# Tuning a minibinder against SPEG neighbor protein

The target is human SPEG neighbor protein.

Target sequence: MSKAAPAKKPVAVAPAPGCTLDINDPQVQSAAIRIQASYRGHRSRKELREKGPPRVLEPLKDVVLIEGSAAKLTCRISAFPDPFIRWSKDGKELRDGPKYRYVFEDPDVVALVVRDGELADLGQYSINVTNPFGQCSDSARILVEVPTKIQKGPDNTKARKGTTVTLTAEILGEPAPDVGWTKDGEDIEEDDRVFFEIGSTTTTLTIRRATPQDSGKYEVYVENSLGMDQSFARVDVA

Starting minibinder: QLPEPLRRLRDAGRLSQVEIHLYFERRWAEIRARAPSMSKPERAAERAEIRAQRAVAVAELAELQQ

Structure prediction before any mutation:
Amino acid sequence: MSKAAPAKKPVAVAPAPGCTLDINDPQVQSAAIRIQASYRGHRSRKELREKGPPRVLEPLKDVVLIEGSAAKLTCRISAFPDPFIRWSKDGKELRDGPKYRYVFEDPDVVALVVRDGELADLGQYSINVTNPFGQCSDSARILVEVPTKIQKGPDNTKARKGTTVTLTAEILGEPAPDVGWTKDGEDIEEDDRVFFEIGSTTTTLTIRRATPQDSGKYEVYVENSLGMDQSFARVDVA
Amino acid sequence: QLPEPLRRLRDAGRLSQVEIHLYFERRWAEIRARAPSMSKPERAAERAEIRAQRAVAVAELAELQQ
């Protein structure tokens, strides 16, 4: 999400698909200066330090992000002069804002908070720490957990004898759920005529050359280690 | 009660949401591998137990982080 209170007027934005950060852009410089000033203001003068490239003292660790919750990636660094901090996800830079929040804590702790977790947040996150003497980086993964659910169940279907019937459900879950189909309470025994397929976001039951005996109550059931869900549809073949 | 491997991690100060995730995904995969030789009630009972144990582990981790 964009910043709520920008220091500069919005603006004359050229729409370039390959936008590069301009290090002379005052907004880019302003963010970097904020980090340096905050970091140095908390350091004791009792600890004499030599100038040098940044180092990671305590590395990032993988974290789990539960749907709708927040997760925090944390590391500790040593850097003098004070560094600039950039976070990225799968190689794309993340801006401080409502979704991703840059956090700085004493002593020398830098973190990223990822809010309002969703499946798309799964991935590899990296920090780049840069000062005039060099740079260092580290990375870790966010694992996402989504209790499984059926987002849209199959529709009731009326069909003529001899036609193909399909029942489709839209499903969600991380880890990917197990899927089962039943007819009138009994597991579907798959063959060339009656079978089901499981895609990344859907499952489809197919009945070829339908007969009136295929009429009944069909149920799709999804389950992962975090939860389960089910949905029903009637099929009438005449 | 926490499963023994997770209790060991807790007692060593190393229990995390990642370790809970990895442990229970391994348990889930083991049931999937045994599924052809299990009755439906047996499979359902083991799956329900995994989910119940996972909920306990998540709650216990949340207590430790307060």
């Amino acid at each position: 999400m964009s910043k709520a209170a920008p220091a500069k007027k919005p603006v004359a934005v050229a729409p370039a698909p390959g936008c590069t950060l301009d290090i002379n852009d005052p907004q880019v410089q302003s963010a970097a200066i904020r980090i340096q000033a905050s970091y140095r203001g908390h350091r004791s003068r009792k600890e004499l330090r030599e100038k040098g490239p940044p180092r990671v003292l305590e590395p990032l660790k993988d974290v789990v992000l539960i749907e709708g919750s927040a997760a925090k990636l944390t590391c500790r660094i040593s850097a003098f002069p004070d560094p600039f901090i950039r976070w990225s996800k799968d190689g794309k830079e993340l801006r401080d804002g409502p979704k991703y929040r840059y956090v700085f804590e004493d002593p020398d702790v830098v973190a990223l908070v990822v809010r309002d977790g969703e499946l798309a947040d799964l991935g590899q996150y990296s920090i780049n720490v840069t000062n005039p003497f060099g740079q260092c980086s580290d990375s870790a993964r966010i694992l996402v957990e989504v209790p499984t659910k059926i987002q849209k169940g199959p529709d009731n279907t009326k069909a003529r004898k001899g036609t193909t019937v399909t029942l489709t459900a839209e499903i969600l879950g991380e880890p990917a759920p197990d899927v089962g189909w039943t007819k009138d309470g009994e597991d579907i025994e798959e063959d060339d005529r009656v079978f089901f397929e499981i895609g990344s976001t859907t499952t489809t039951l197919t009945i070829r050359r339908a007969t009136p005996q295929d009429s009944g109550k069909y149920e799709v059931y999804v389950e992962n280690s975090l939860g389960m869900d089910q949905s029903f549809a009637r099929v009438d073949v005449a | 009660q926490l499963p023994e491997p997770l209790r060991r991690l807790r007692d060593a100060g190393r229990l995390s949401q990642v370790e809970i995730h990895l442990y229970f995904e391994r348990r889930w995969a083991e049931i999937r591998a045994r599924a052809p030789s299990m009755s439906k009630p047996e499979r359902a009972a083991e799956r329900a137990e995994i989910r119940a144990q996972r909920a306990v582990a998540v709650a216990e981790l949340a207590e430790l982080q307060q």

All structures and mutation outcomes described here come from computational prediction, not from measurement.

## Round 1

What happens when the binder takes L22R + R32K + R47K?

It is predicted to bind slightly better and becomes the parent, the design that further mutations build on. On binder helix 2, L22 has no steady contact with the target, whereas R22 forms a salt bridge to target D62. K32 keeps the bridge that arginine made to target D178. On helix 3, K47 holds target E223 but gives up D178.

Elsewhere, binder H21 settles against target L143, and binder R51 hydrogen-bonds to the backbone of target N224. The new charge pair is a plausible source of the gain, but the mutations arrive together and none can claim it alone.

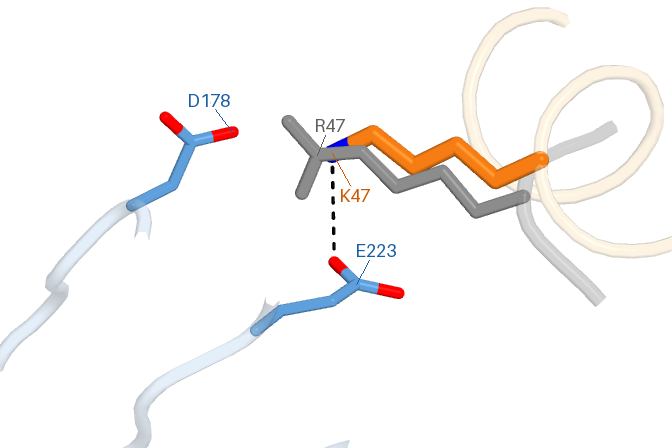
R47K beside target D178 and E223, with the old side chain in gray, the new one in orange and target residues in blue. In every panel, a dashed line is a polar contact in that particular model; some don't hold up in repeat predictions, and the text doesn't count them.

## Round 2

Does trimming a leucine on binder helix 1, L9A, make a difference?

The modelled interface is essentially unchanged, and the parent stays. Neither side chain touches the target steadily. Binder R51 loses its packing against target E223, at no evident cost.

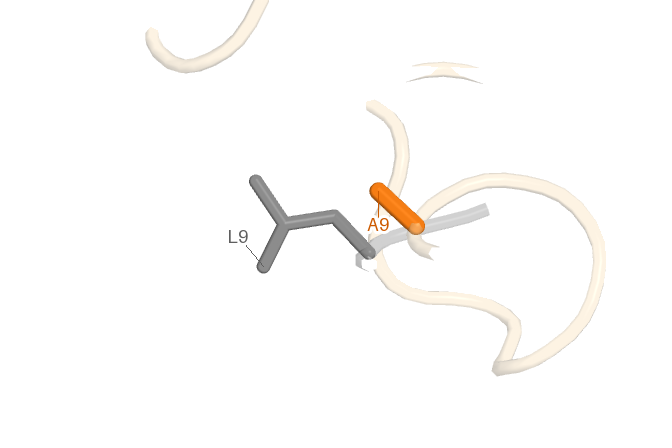
L9A, with no target residue near enough to draw.

## Round 3

What if K32R alone puts the arginine back?

The modelled interface improves, and this is the new parent. R32 keeps the salt bridge to target D178 and adds a hydrogen bond to the backbone of target A176. Binder K47 now reaches D178 too, although binder R51 loses its packing with target E223 and its bond to the N224 backbone. Arginine's broad guanidinium group can serve an acid and a backbone carbonyl at once, which probably helps in this setting.

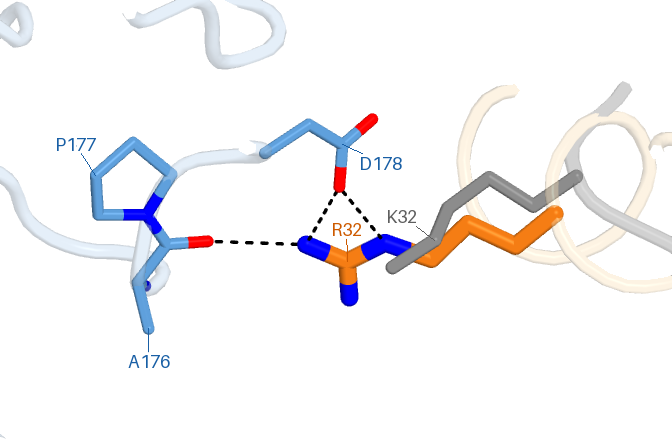
K32R with target A176, P177 and D178.

## Round 4

How does a charge reversal on binder helix 3, K40D, fare?

It is computed to be unfavorable and is dropped. K40 lies against target D187 in a salt bridge, while D40 brings a negative charge close to that same acid. Repulsion in place of attraction is the likely cause, and extra packing by binder V18 and R22 does not make up for it.

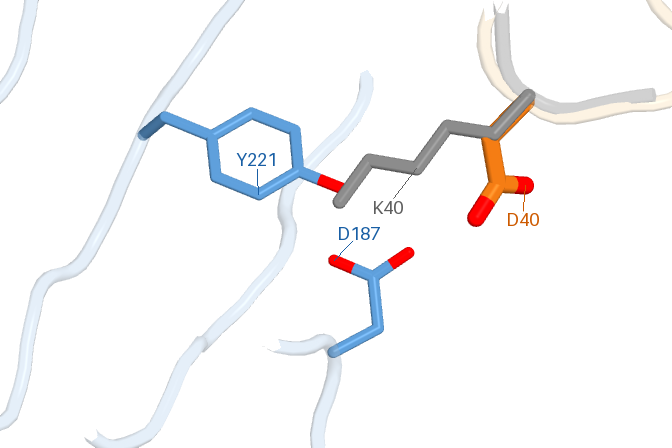
K40D near target D187 and Y221.

## Round 5

What would you expect from R14Q + A29D + R32K?

This design is predicted to bind more weakly, so the parent stands. Binder positions 14, in a loop, and 29, on helix 2, have no steady target contact before or after. K32 still pairs with target D178 but loses the backbone bond to A176.

The salt bridges from binder K40 to target D187 and from binder K47 to target D178 also disappear. Binder H21 trades its packing with target L143 for V64 and E145, and binder R51 regains the target N224 backbone. The lost polar contacts may explain the decline, though no single mutation can be blamed.

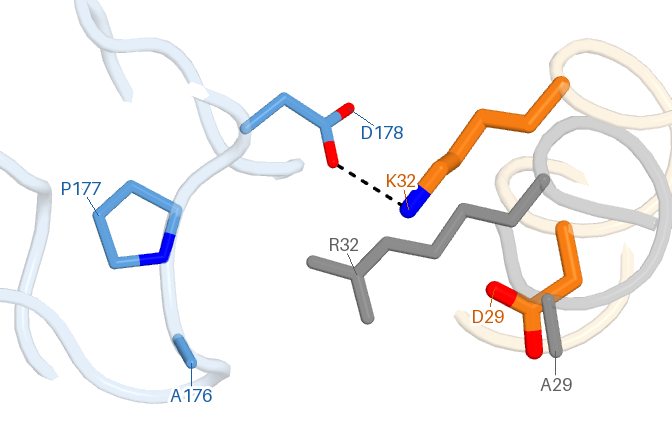
R32K and A29D with target A176, P177 and D178.

## Round 6

And what about R14Q + I31L + R32K?

It slightly outperforms the parent in silico, and all three mutations are carried forward. Binder positions 14 and 31 have no steady target partner in either form, and K32 keeps target D178 while losing A176. Binder H21 gains packing with target V64 and E145, this time retaining L143. Binder R51 regains the target N224 backbone, but binder K47 lets go of target D178, and binder R51 and R54 each lose some contact with target S225.

This design differs from that of round 5 only in having I31L instead of A29D. Positions without direct contacts can therefore tip the outcome, though the contacts do not clearly show how.

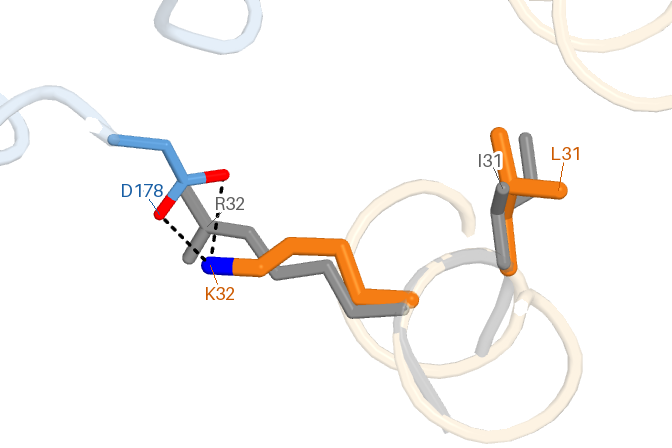
R32K and I31L near target D178, with the old binder laid onto the new pose.

## Round 7

Where does R22F + K40R + K47R take the design?

It is predicted to bind far worse and is set aside. F22 rests against target L143 but cannot keep the salt bridge to target D62. R40 bridges to target D187, which K40 only grazes in this parent, and R47 pairs with target D178 as well as E223.

Meanwhile binder R51 loses its hydrogen bonds to the target backbone at N224, S225 and G227, and binder E25 ends up near the like-charged target E145. These changes may outweigh the new salt bridges, so it pays to look beyond the mutated residues.

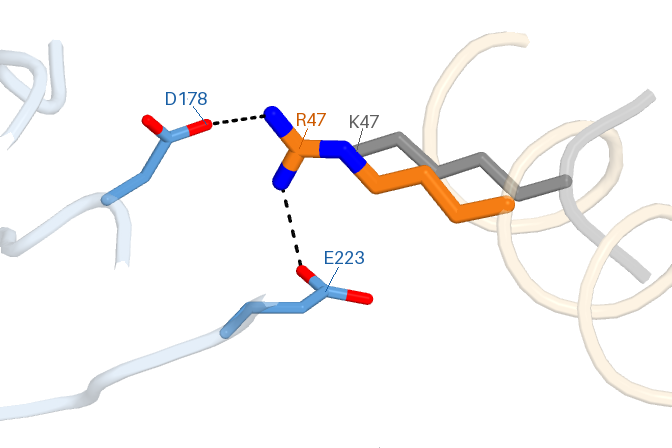
K47R with target D178 and E223.

## Round 8

How does the interface respond to Q1E + H21R + R22E?

The modelled interface deteriorates, and the parent is kept. Binder position 1 makes no steady contact either way. R21 turns histidine's hydrogen bond with target E145 into a salt bridge and stays against V64, but leaves L143. E22 loses the bridge to target D62, as expected when an acid replaces a base. Binder E25 also slips off target P175 and approaches E145. Losing D62 and some nonpolar packing plausibly contributes, but the effects cannot be separated.

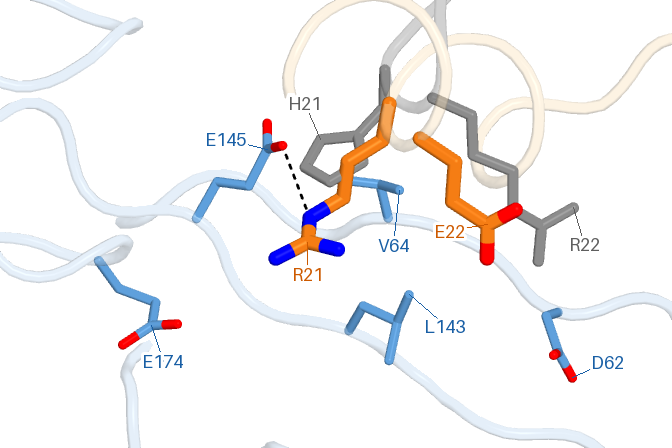
H21R and R22E among target D62, V64, L143, E145 and E174.

## Round 9

What comes of V18L + H21Y + R54D?

Predicted binding is far weaker, and the set is discarded. In the parent, V18 and H21 cover the target's strand residues V64 and L143, while R54 bridges to target E145 and leans on L226. The mutant cannot be placed reliably on the target, so its contacts are unknown. An aspartate where arginine paired with an acid is one suspect, and the larger ring at position 21 is another.

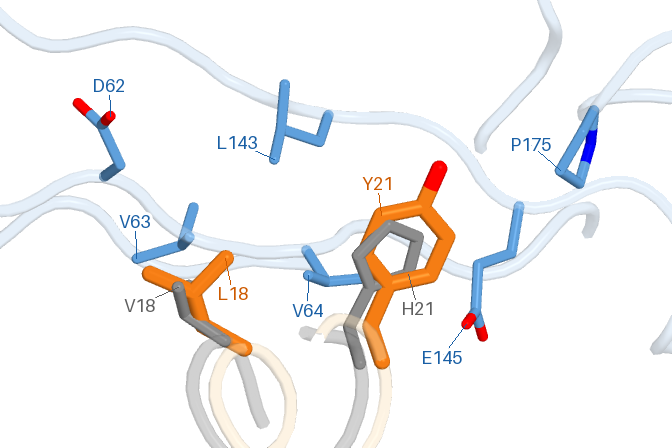
H21Y and V18L with target D62, V63, V64, L143, E145 and P175.

## Round 10

Suppose binder helix 2 takes V18Y + W28K + K32Y: what then?

The design underperforms by a wide margin in silico and is not kept. It puts a large ring where valine fits against target D62, V63, V64 and L143. It also removes the tryptophan lying across target E223, N224 and S225, and the charge that pairs with target D178. No dependable arrangement of the complex emerges to show which matters most.

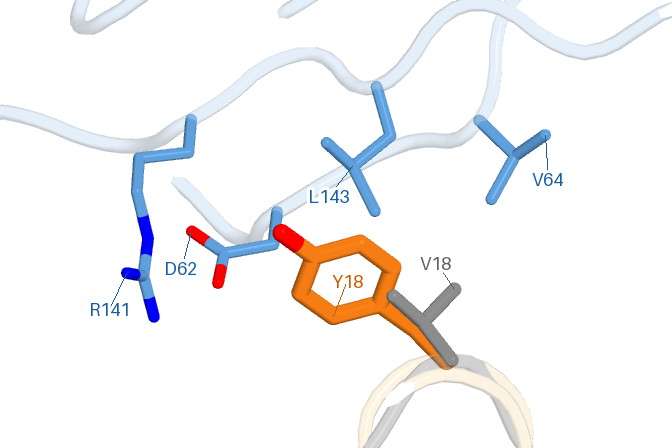
V18Y near target D62, V64, R141 and L143, with the old binder overlaid on the new pose.

## Round 11

Which way does K32R + I50H + R54E move the prediction?

It is computed to be highly unfavorable, and the parent remains. The new binding geometry is uncertain, so we reason from the old one. K32R helped on its own in round 3, and binder I50 has no steady target contact. Suspicion falls on R54E, which turns the partner of target E145 into another acid. That fits round 9, although position 54 is not changed alone in either.

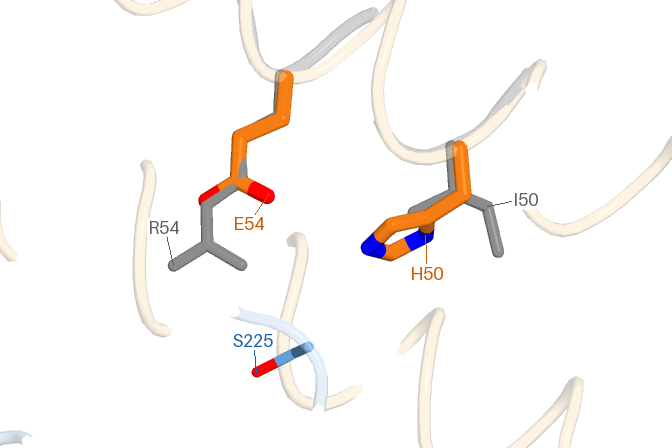
R54E and I50H near target S225, with the old binder superposed on the new pose.

## Round 12

What do the smaller side chains of Q14G + R22A + W28L do?

The modelled interface deteriorates sharply, and none is retained. Alanine cannot reproduce the bridge from R22 to target D62, and leucine offers less surface than tryptophan to target E223 through S225. Glycine may also loosen the binder loop, where Q14 has no steady target partner. These remain inferences, since the mutant has no trustworthy docked position.

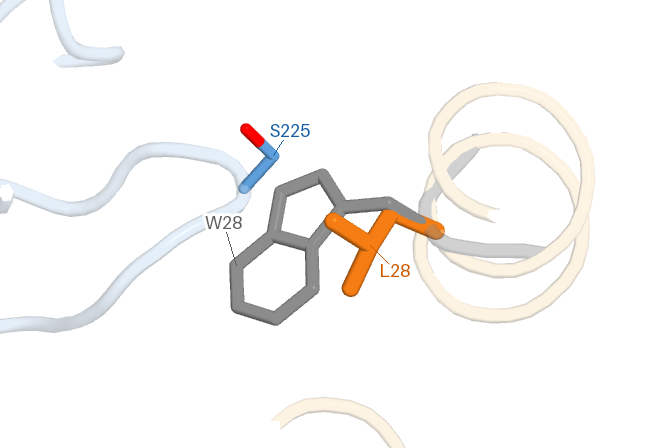
W28L beside target S225, with the old binder laid over the new pose.

## Round 13

What is the effect of V18E by itself?

The binder is predicted to bind far more weakly, so valine stays. V18 nestles against target D62, V63, V64 and L143, whereas E18 only brushes D62 and V64. The bridge from binder R22 to target D62 breaks, and binder E25 leaves target P175. A carboxylate probably suits this site poorly because it must shed water to sit on a mostly nonpolar patch, with another acid next door.

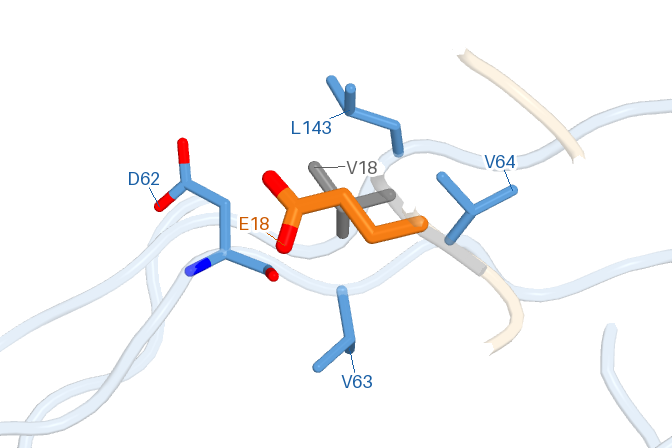
V18E with target D62, V63, V64 and L143.

## Round 14

How about Q17L + W28N + K32R?

This combination is predicted to bind much worse and is abandoned. In the parent, Q17 touches target V64, W28 covers target E223 through S225, and K32 pairs with target D178. The mutant's placement is too uncertain to read new contacts. Exchanging a broad indole for a small amide is a likely contributor, in keeping with rounds 10 and 12, but other mutations accompany the loss of W28 each time.

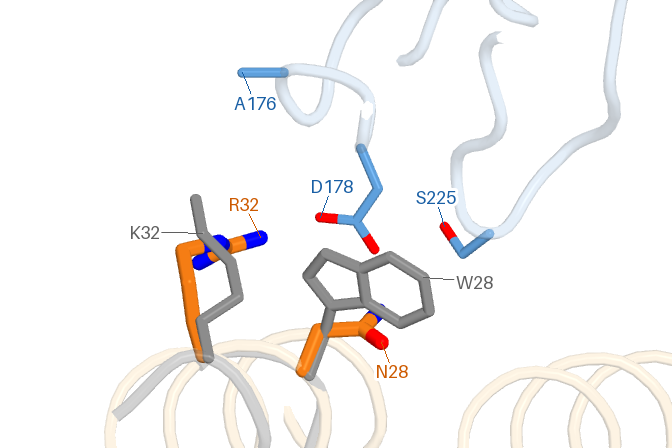
W28N and K32R with target A176, D178 and S225, the old binder overlaid on the new pose.

## Round 15

What does V18L do on its own?

Predicted binding is about the same, and the parent keeps its valine. L18 still meets target D62, V64 and L143, though not V63. Set beside V18E, this suggests that nonpolar character matters more here than exact shape. It also points to H21Y, R54D or the combination as the trouble in round 9.

The bridge from binder R22 to target D62 and the contact of binder E25 with target P175 both vanish with little effect, so neither looks indispensable.

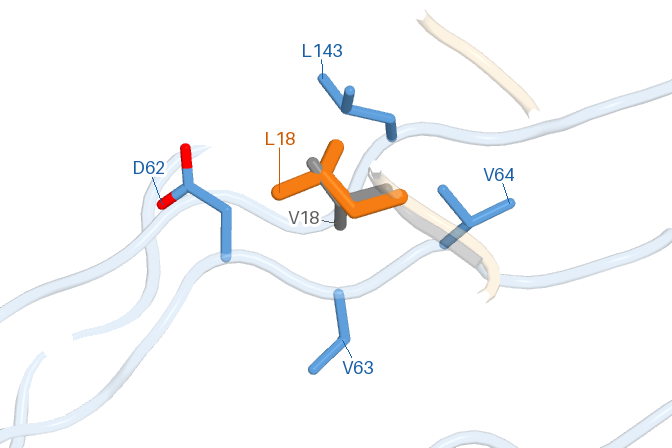
V18L against target D62, V63, V64 and L143.

## Round 16

What follows when E25W places an aromatic ring in the middle of binder helix 2?

The mutant underperforms in silico and is left behind. W25 still touches target P175, but hydrogen-bonds to target E174 instead of S225. Binder W28 gains contacts with target P175 and A176, while binder K32 loses target D178 and binder R51 loses the backbone of target N224 and S225. The bulky ring seems to rearrange its surroundings at the expense of existing polar contacts.

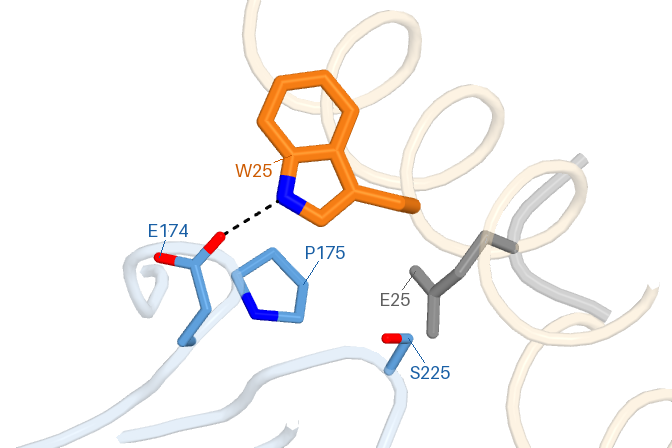
E25W with target E174, P175 and S225.

## Round 17

How does E25Q + W28H + R51T compare with the parent?

It is computed to be far less favorable and is not adopted. In the parent, R51 bridges to target E223 and hydrogen-bonds to the target backbone at N224, S225 and G227, a network threonine is probably too short to span. Histidine shrinks the ring at position 28, and glutamine neutralizes the residue facing target P175 and S225. Without a reliable model of the new complex, the loss cannot be apportioned.

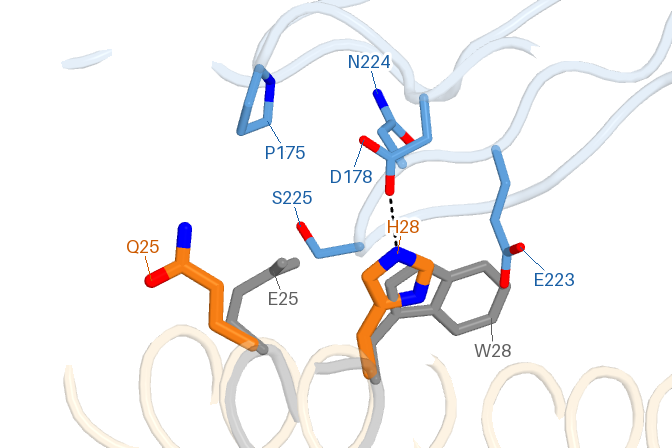
W28H and E25Q with target P175, D178, E223, N224 and S225, the old binder superposed on the new pose.

## Round 18

What does the single mutation H21D bring?

The modelled interface deteriorates greatly, and histidine stays. H21 lies against target V64, L143 and E145 and hydrogen-bonds to E145. The mutant finds no convincing placement, but aspartate would presumably both forfeit the ring's packing and repel that glutamate.

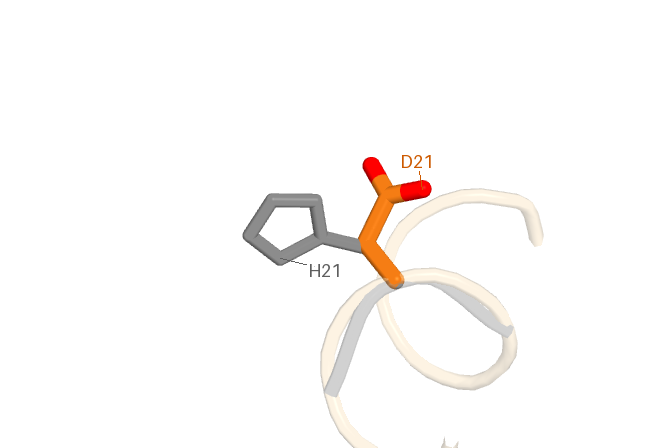
H21D with the old binder laid onto the new pose and no target residue close enough to draw.

## What the predictions favor

The best design is the one from round 6, carrying R14Q + L22R + I31L + R32K + R47K relative to the start. It is predicted to bind far better than the starting design, with moderate confidence in its modelled interface.

Final sequence: QLPEPLRRLRDAGQLSQVEIHRYFERRWAELKARAPSMSKPERAAEKAEIRAQRAVAVAELAELQQ

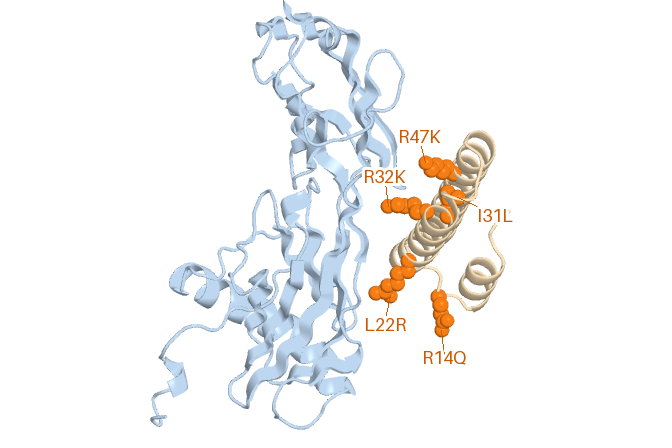
The whole final complex, with the target in pale blue, the binder in pale orange and side chains that differ from the start as orange spheres.

The predictions favor a binder that covers a small nonpolar patch and offers positive charges to the target's acids. On binder helix 2, position 18 suits a modest aliphatic side chain, valine or leucine, against target V64 and L143, with Q17 alongside. Position 21 suits histidine, which joins that packing and hydrogen-bonds to target E145. Single mutations give the clearest evidence at these two sites. Glutamate is preferred to tryptophan at binder position 25, while W28 appears worth keeping over target E223 through S225, judging only from combined mutations.

Binder R22, K32, K47 and R54 meet target D62, D178, E223 and E145 respectively, and binder R51 ties E223 and the nearby target backbone together. Either lysine or arginine serves at position 32, with arginine ahead in the one direct comparison.

The predictions argue against acids at binder positions 18, 21 and 40, and probably at 54. They also discourage shrinking W28, and gaining new contacts at the price of the hydrogen bonds between R51 and the target backbone.